A binder for this site on a DUF6388 family protein from Herbaspirillum faces a mixed chemical problem. The surface combines greasy helical patches with clusters of acidic and basic side chains and a polar loop, and the binder must cover it without stranding a charge or leaving a polar group unpaired.

Target sequence: MARFTQQQRNKARERFLAEHPEIKRHIDSITDEYAKNCNSSLEDCRSLETMLAIDDYAEKNGLDDHELFLHYIADSAEEFQRLLAEWRAMIADIDPLKFPAS

The starting design is an 81-residue minibinder with two helices: MSVEELTLLRLEFLVDDYEAFVREIVSDILEAIRELKEAARRGDARSASEAADRVSNLAGFLAEQTRRFVRSARRILRKLE

Co-folded model of the target and the binder:
């Protein structure tokens, strides 16, 4: 359940973009426009734009955004299934059955 | 795990990225403001105008990305209803 490292998160975002070249092109365009107004790093802009794009993609395709992100975090199908099962178990634990009085 | 802890876990990546973006763009806006002040002091109207344009463009970008962030965050939170 620990938070993923920044390196894992960056890798997941880049994997998403690699599979979606049209989305990558749009994000690159947004980043280029931002760069006209500052001298700072564009990594934070790119990270946010990519996370927003993952959420939008999940909504359009009827997918859970966190589960989609776990797909790109995982290095193998076995790791994805384990992460997915862990996530779903946490959600099930929160279900209405667990806190009738709290 | 509490409902609040689960909500934060689902939002964790989005919120972290938004916070980092806000810190960076606010720094960029403040830098543009500093440049505007310096240009005004030396009477450089062209540089002052360019710095003011950068302030306007960055503020607009922040506002737009904030609206998108809020929309996405609400989408996540509604999944718990």
């Amino acid at each position: 359940m620990a938070r993923f490292t920044q390196q894992q998160r960056n890798k997941a975002r880049e994997r998403f973009l690699a599979e979606h070249p049209e989305i990558k092109r749009h994000i690159d365009s947004i980043t280029d426009e931002y760069a006209k107004n500052c001298n700072s790093s564009l990594e934070d802009c790119r990270s946010l734009e990519t996370m927003l794009a993952i959420d939008d993609y999940a909504e359009k395709n009827g997918l859970d955004d966190h589960e989609l992100f776990l797909h790109y975090i995982a290095d193998s199908a076995e790791e994805f299934q384990r992460l997915l099962a862990e996530w779903r178990a946490m959600i099930a634990d929160i279900d209405p059955l667990k806190f009738p009085a709290s | 795990m509490s409902v609040e802890e689960l909500t934060l876990l689902r939002l964790e990546f989005l919120v972290d990225d938004y916070e980092a973006f806000v810190r960076e763009i606010v720094s960029d806006i403040l830098e543009a403001i500093r440049e505007l002040k310096e240009a005004a002091r030396r009477g450089d109207a062209r540089s002052a105008s360019e710095a003011a344009d950068r302030v306007s463009n960055l503020a607009g970008f922040l506002a737009e990305q904030t609206r998108r962030f809020v929309r996405s965050a609400r989408r996540i939170l509604r999944k718990l209803e």

All structures and binding effects described here are computed, not measured. Each round makes replacements in the binder and compares the result with the best design so far.

Q: Binder R75, on the second helix, forms salt bridges with target D55, D56 and E59. What does R75Y do?

A: It ranks lower, and R75 stays. No reliable pose emerges, so the cause is uncertain, but a bulky ring may sit poorly among these acids.

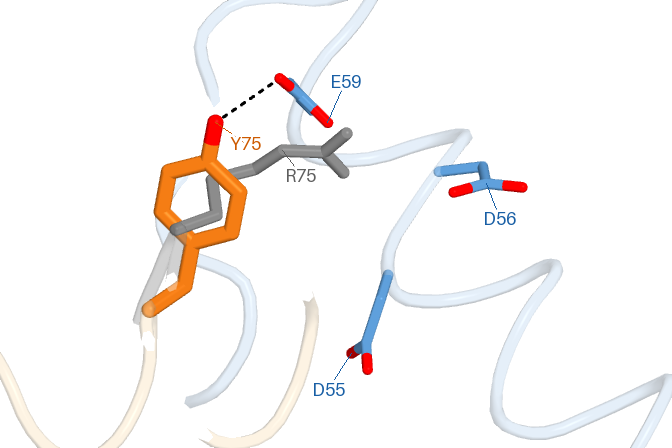
R75Y beside target D55, D56 and E59, with the old side chain gray, the new one orange and target residues blue. The close-ups each come from a single predicted structure, whose polar contacts are dashed; some don't hold up in repeat predictions, and the text doesn't count them.

Q: On the same helix, Q65 hydrogen-bonds to target E49, and R71 grazes target D56. How do Q65E and R71Y fare together?

A: The pair scores far below the starting design and is dropped. The pose is uncertain. Setting a carboxylate against target E49 could cause repulsion, though neither replacement is tested alone.

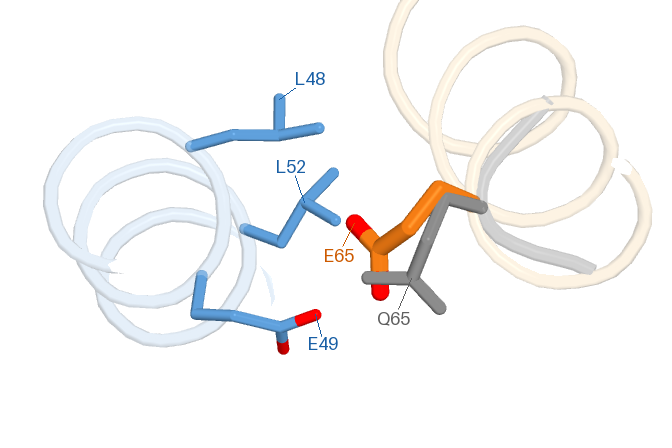
Q65E, laid onto the earlier design's pose, near target L48, E49 and L52.

Q: D17, on the binder's first helix, pairs with target R13 and rests against target S47, L48 and M51. What follows from D17N?

A: Predicted binding is essentially unchanged, so D17 stays. The neutral amide keeps only the L48 contact. The salt bridge may be dispensable, or offset by new contacts between binder E24 and target L42, E43 and D44.

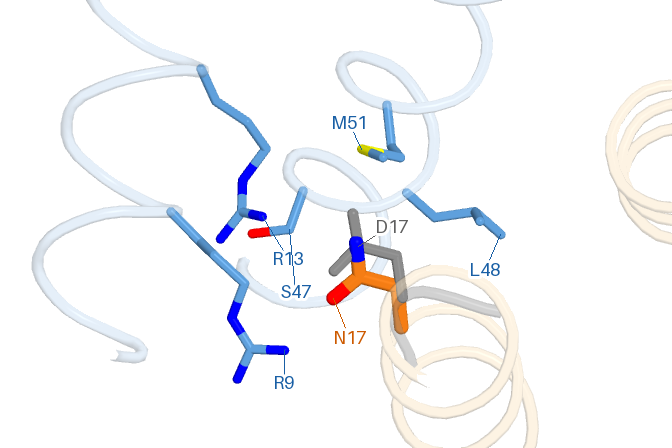
D17N with target R13, S47, L48 and M51.

Q: I25, further along that helix, lies against target Y34. What happens with I25Y?

A: The variant ranks far lower and is discarded. Its placement on the target is unreliable; possibly the larger ring lacks room beside Y34.

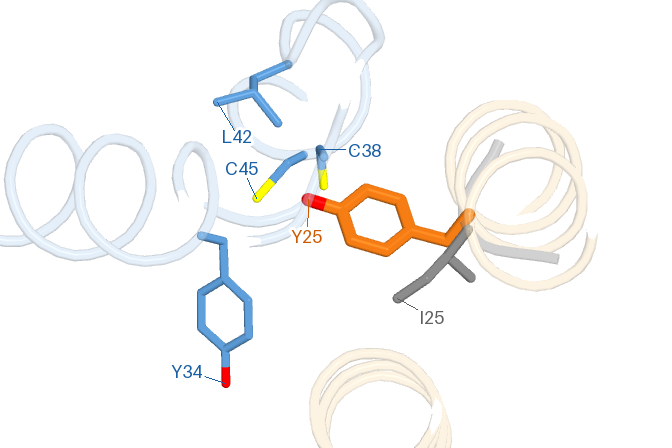
I25Y with target Y34, C38, L42 and C45.

Q: The first helix's F13 nestles among target F4, R9, M51, H66 and F69. What is the effect of F13Y?

A: It ranks about level, and F13 is retained. Tyrosine hydrogen-bonds to the target F4 backbone and still touches F4 and R9, perhaps compensating for the other packing it loses.

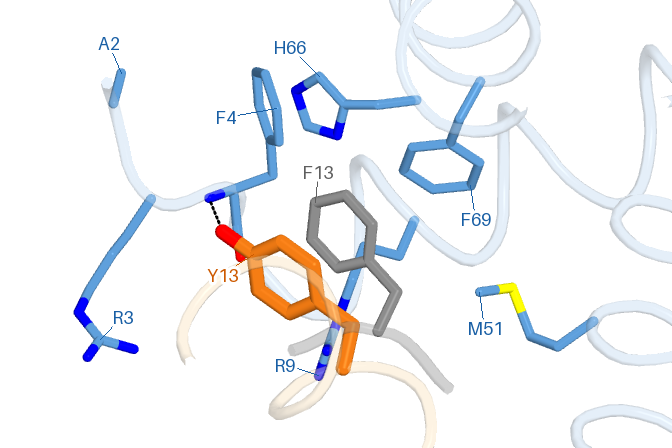
F13Y among target F4, R9, M51, H66 and F69.

Q: D28, late in the first helix, hydrogen-bonds to target Y34 and S40 and touches target C38. How does D28E compare?

A: It scores far above the starting design and becomes the best design so far. Glutamate gives up the Y34 bond but keeps C38 and the S40 bond, and adds hydrogen bonds to the backbone of target N39 and S40. The extra methylene probably lets the carboxylate reach into this loop. Binder E24 also gains backbone hydrogen bonds nearby.

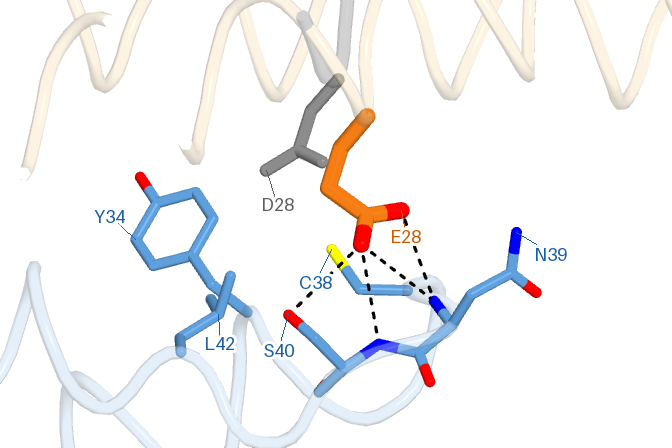
D28E with target Y34, C38, N39 and S40.

Q: Binder M1, just ahead of the first helix, only brushes target M90. What comes of M1F?

A: Predicted binding is greatly reduced, and methionine stays. The phenylalanine finds no consistent partner, and the contacts do not explain so large a drop.

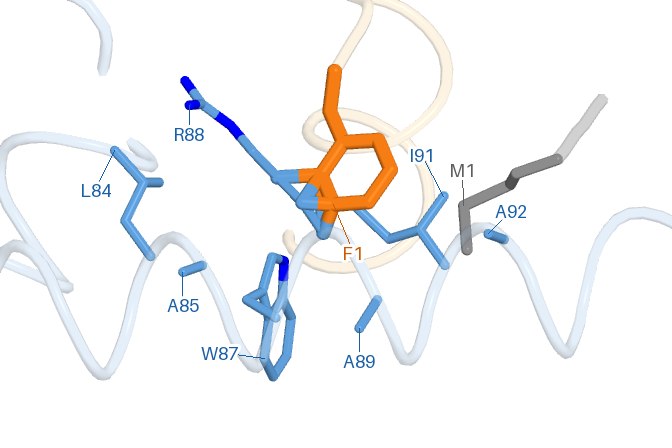
M1F, with the old binder laid onto the new pose, near target W87, R88 and I91.

Q: Binder F13 now touches target F4, R9 and F69, while F61 on the second helix lies against target I30, Y34 and C45. What about F13E with F61I?

A: This combination ranks far lower and is set aside. Glutamate only skims target R3, F4 and F69, and isoleucine reaches just Y34. Lost aromatic packing is a likely cause, but its share at each position is unknown.

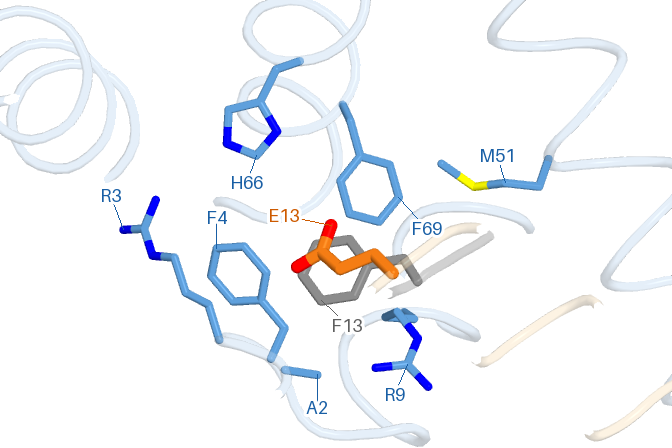
F13E among target R3, F4, R9 and F69.

Q: F13 has those same partners, and E24 on the first helix touches target L42 and hydrogen-bonds to the backbone of target E43, D44 and C45, close to D44's negative charge. How do F13M and E24G perform?

A: They score far below the best design so far, and neither is kept. Methionine holds target R9 and F69 but loses F4, while glycine gives up the backbone bonds. Either loss could contribute.

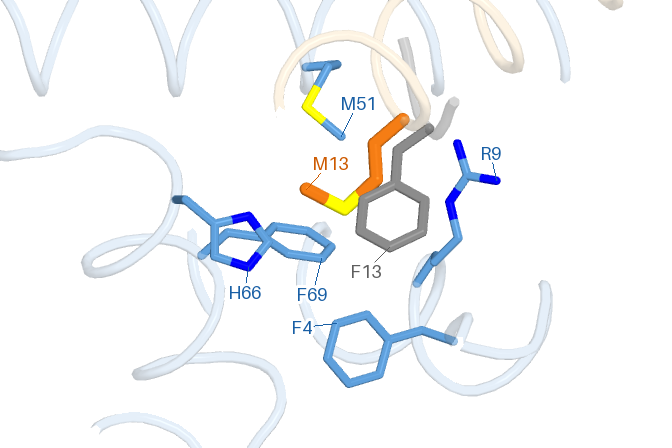
F13M with target F4, R9 and F69.

Q: L9, early in the first helix, leans on target R3, and binder E24 still bonds to the backbone around target D44. What do L9D and E24K bring?

A: Predicted binding is improved, and both are carried forward. Aspartate forms a salt bridge with target R3. Lysine hydrogen-bonds to target S40 and the S41 backbone while lying along L42 and C45. Both plausibly match the local charge better, one by pairing with an arginine and the other by removing an acid near target D44, but the credit cannot be divided.

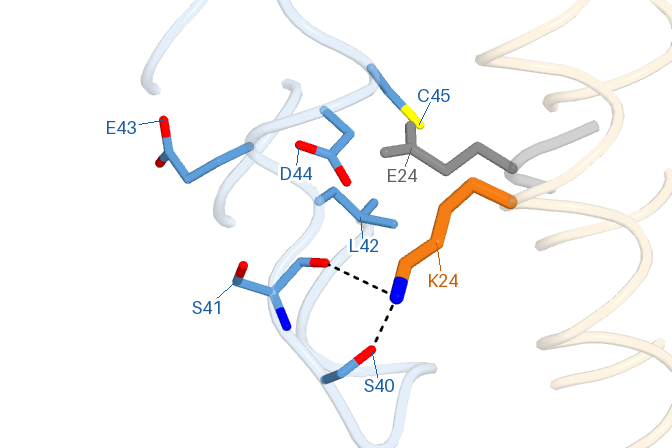
E24K with target S40, S41, L42, D44 and C45.

Q: On the first helix, L6 touches target M1, W87 and M90, and L14 lightly meets target L48, M51 and L52. Where do L6G and L14V rank?

A: The pair ranks lower and is not adopted. Glycine scarcely reaches target H66 and W87, valine remains marginal, and binder R10 loses its salt bridge with target D65. Lost packing or a less stable helix may be responsible, since both new residues favor helices less than leucine does.

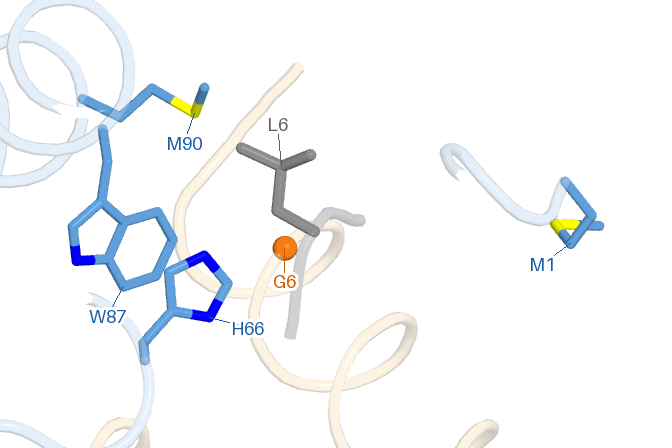
L6G with target M1, H66, W87 and M90.

Q: Binder R75 still pairs with target D55, D56 and E59. What does R75L do?

A: Predicted binding holds roughly steady, and arginine stays. Leucine only grazes E59, while binder R10 picks up a salt bridge with target D55. The charge at 75 thus seems dispensable here, so the earlier tyrosine result may reflect its shape or the different background.

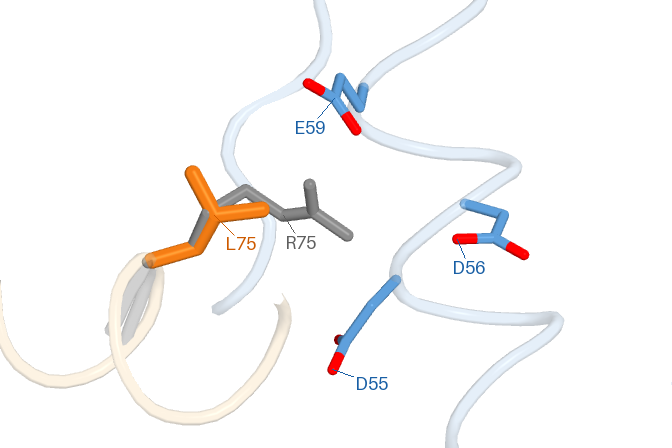
R75L beside target D55, D56 and E59.

Q: Binder M1 now makes faint contact with target M1, A2, R3 and M90. How does M1F fare in this setting?

A: It ranks higher and joins the best design so far. The ring settles against target R3, and an aromatic face can suit an arginine well. The same replacement ranked far lower before L9D and E24K, so its value apparently depends on the surrounding residues and pose.

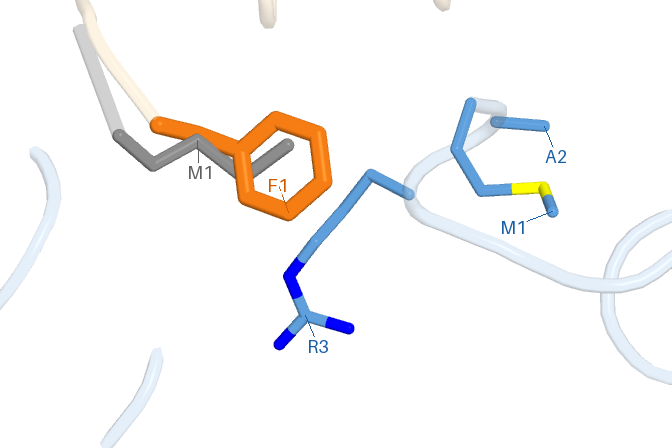
M1F with target M1, A2 and R3.

Q: Binder F61 covers target I30 and Y34. What is the result of F61A?

A: It is expected to reduce affinity sharply, so F61 remains. Alanine still touches Y34 but loses I30. A methyl group probably leaves this hydrophobic patch underfilled, which also fits the earlier variant carrying F61I.

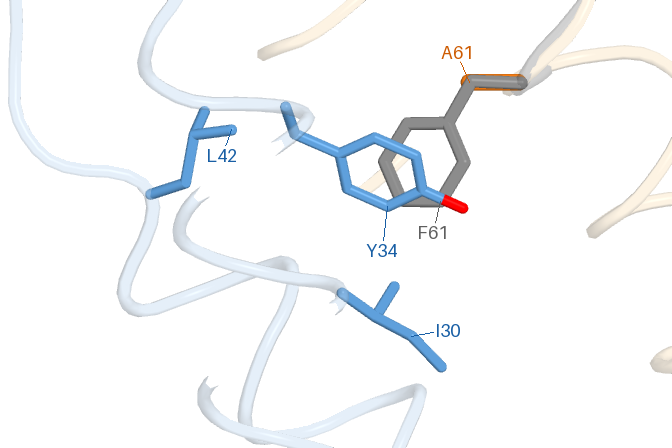
F61A with target I30, Y34 and L42.

Q: R78, near the end of the second helix, has only a glancing contact with target E59. What follows from R78E?

A: The ranking hardly moves, and R78 is kept. Glutamate has no lasting target contact, and binder R71 now pairs with E59. Position 78 seems too peripheral for its charge to matter much.

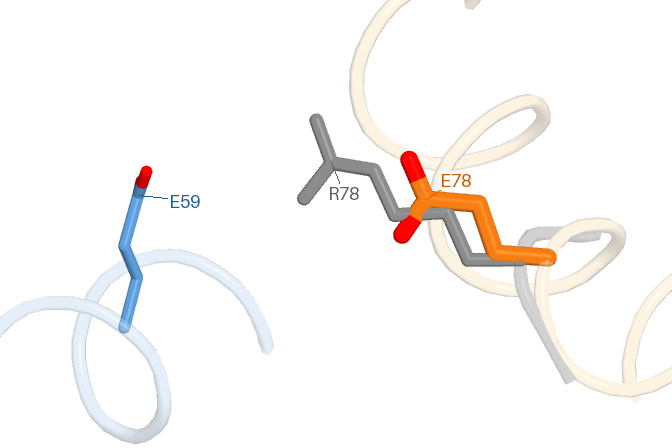
R78E near target E59.

Q: Binder K24 hydrogen-bonds to target S40 and the S41 backbone and lies along target L42 and C45. What happens with K24G?

A: Predicted binding is reduced, and lysine stays. Glycine makes no stable contact, and binder E31 loses its hydrogen bond to target N39. A long side chain here likely helps hold the loop, and glycine may also loosen the helix.

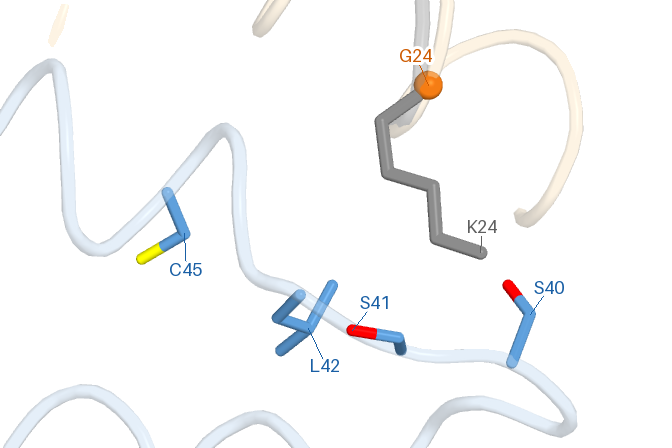
K24G with target S40, S41, L42 and C45.

Q: Binder E28 touches target C38 and hydrogen-bonds to target S40 and the N39 backbone. How does E28R compare?

A: It scores far below the best design so far and is discarded. Arginine turns to target L42, the S41 backbone and a salt bridge with D44. Meanwhile binder K24 loses its bond to target S40, and binder E31 and E35 lose theirs to N39. A hydrogen-bond donor apparently cannot replace the acceptor in this network.

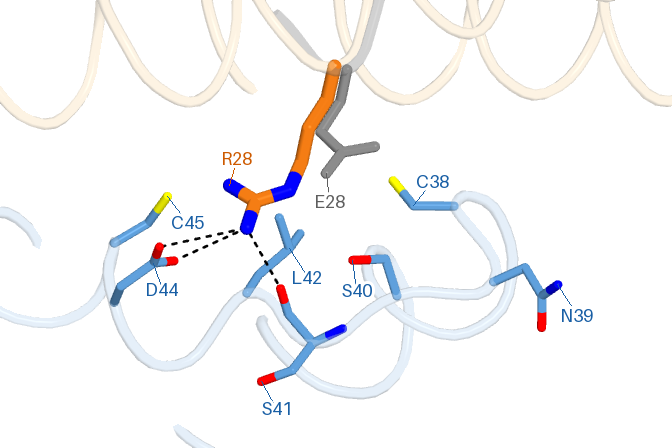
E28R with target C38, N39, S40, S41, L42 and D44.

Q: Binder L6 now rests on target R3, W87 and M90. What is the effect of L6N?

A: Predicted binding is about the same, so leucine is retained. Asparagine keeps W87 and hydrogen-bonds to R3, perhaps making up for the lost M90 contact.

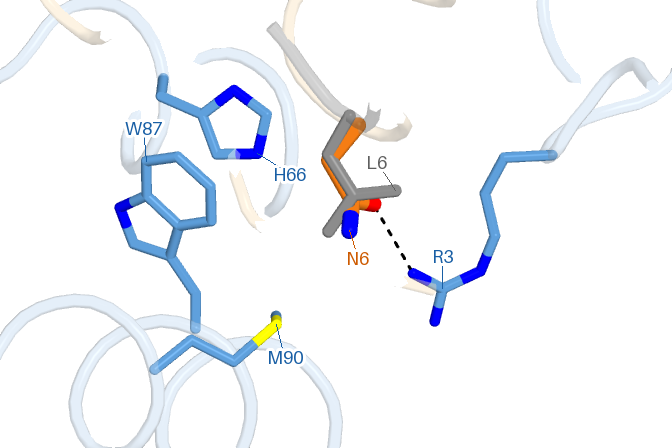
L6N with target R3, W87 and M90.

Q: R68, on the second helix, forms salt bridges with target E49 and D56 and touches target L52. What about R68S?

A: It ranks about the same, and R68 stays. Serine keeps only L52, and binder Q65 loses its bond to target E49. These polar contacts may add little because water competes for them.

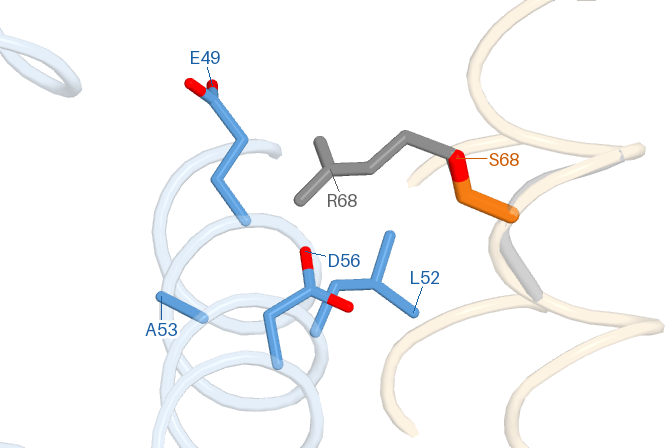
R68S with target E49, L52 and D56.

The best design overall carries M1F, L9D, E24K and D28E. It ranks far higher than the start, and its interface is predicted with confidence: FSVEELTLDRLEFLVDDYEAFVRKIVSEILEAIRELKEAARRGDARSASEAADRVSNLAGFLAEQTRRFVRSARRILRKLE

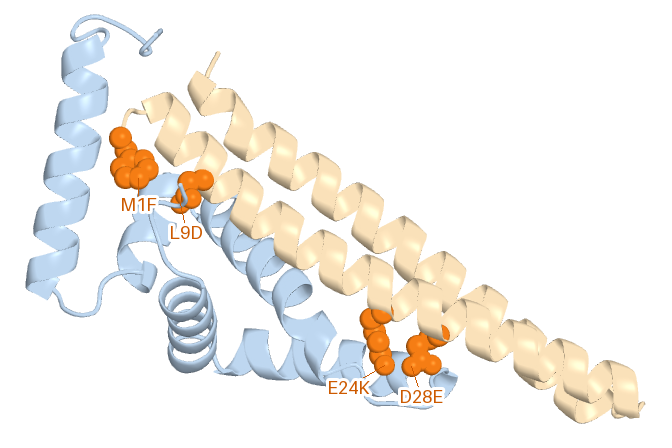
The final complex, with the target pale blue, the binder pale orange and side chains that differ from the start as orange spheres.

The predictions favor a binder that grips the target's C38 to L42 loop and covers the hydrophobic patch beside it. Position 28 does best with glutamate, which accepts hydrogen bonds from the loop, and position 24 suits a long side chain such as lysine. Position 61 wants a large hydrophobic ring over target I30 and Y34. At 13, phenylalanine and tyrosine both serve near target R9. Around target R3, the favored combination is aspartate at 9, tested only together with K24, and phenylalanine at 1, which helps only in that background.

The predictions argue against arginine at 28, glycine at 24, alanine at 61 and tyrosine at 25 or 75. Less certainly, because they come only from paired replacements, they disfavor an acid at 65, glycine at 6 and nonaromatic residues at 13. The charges at binder positions 17, 68, 75 and 78 can each be changed with little predicted effect, so this target appears to reward close packing and well-placed loop hydrogen bonds more than sheer numbers of salt bridges.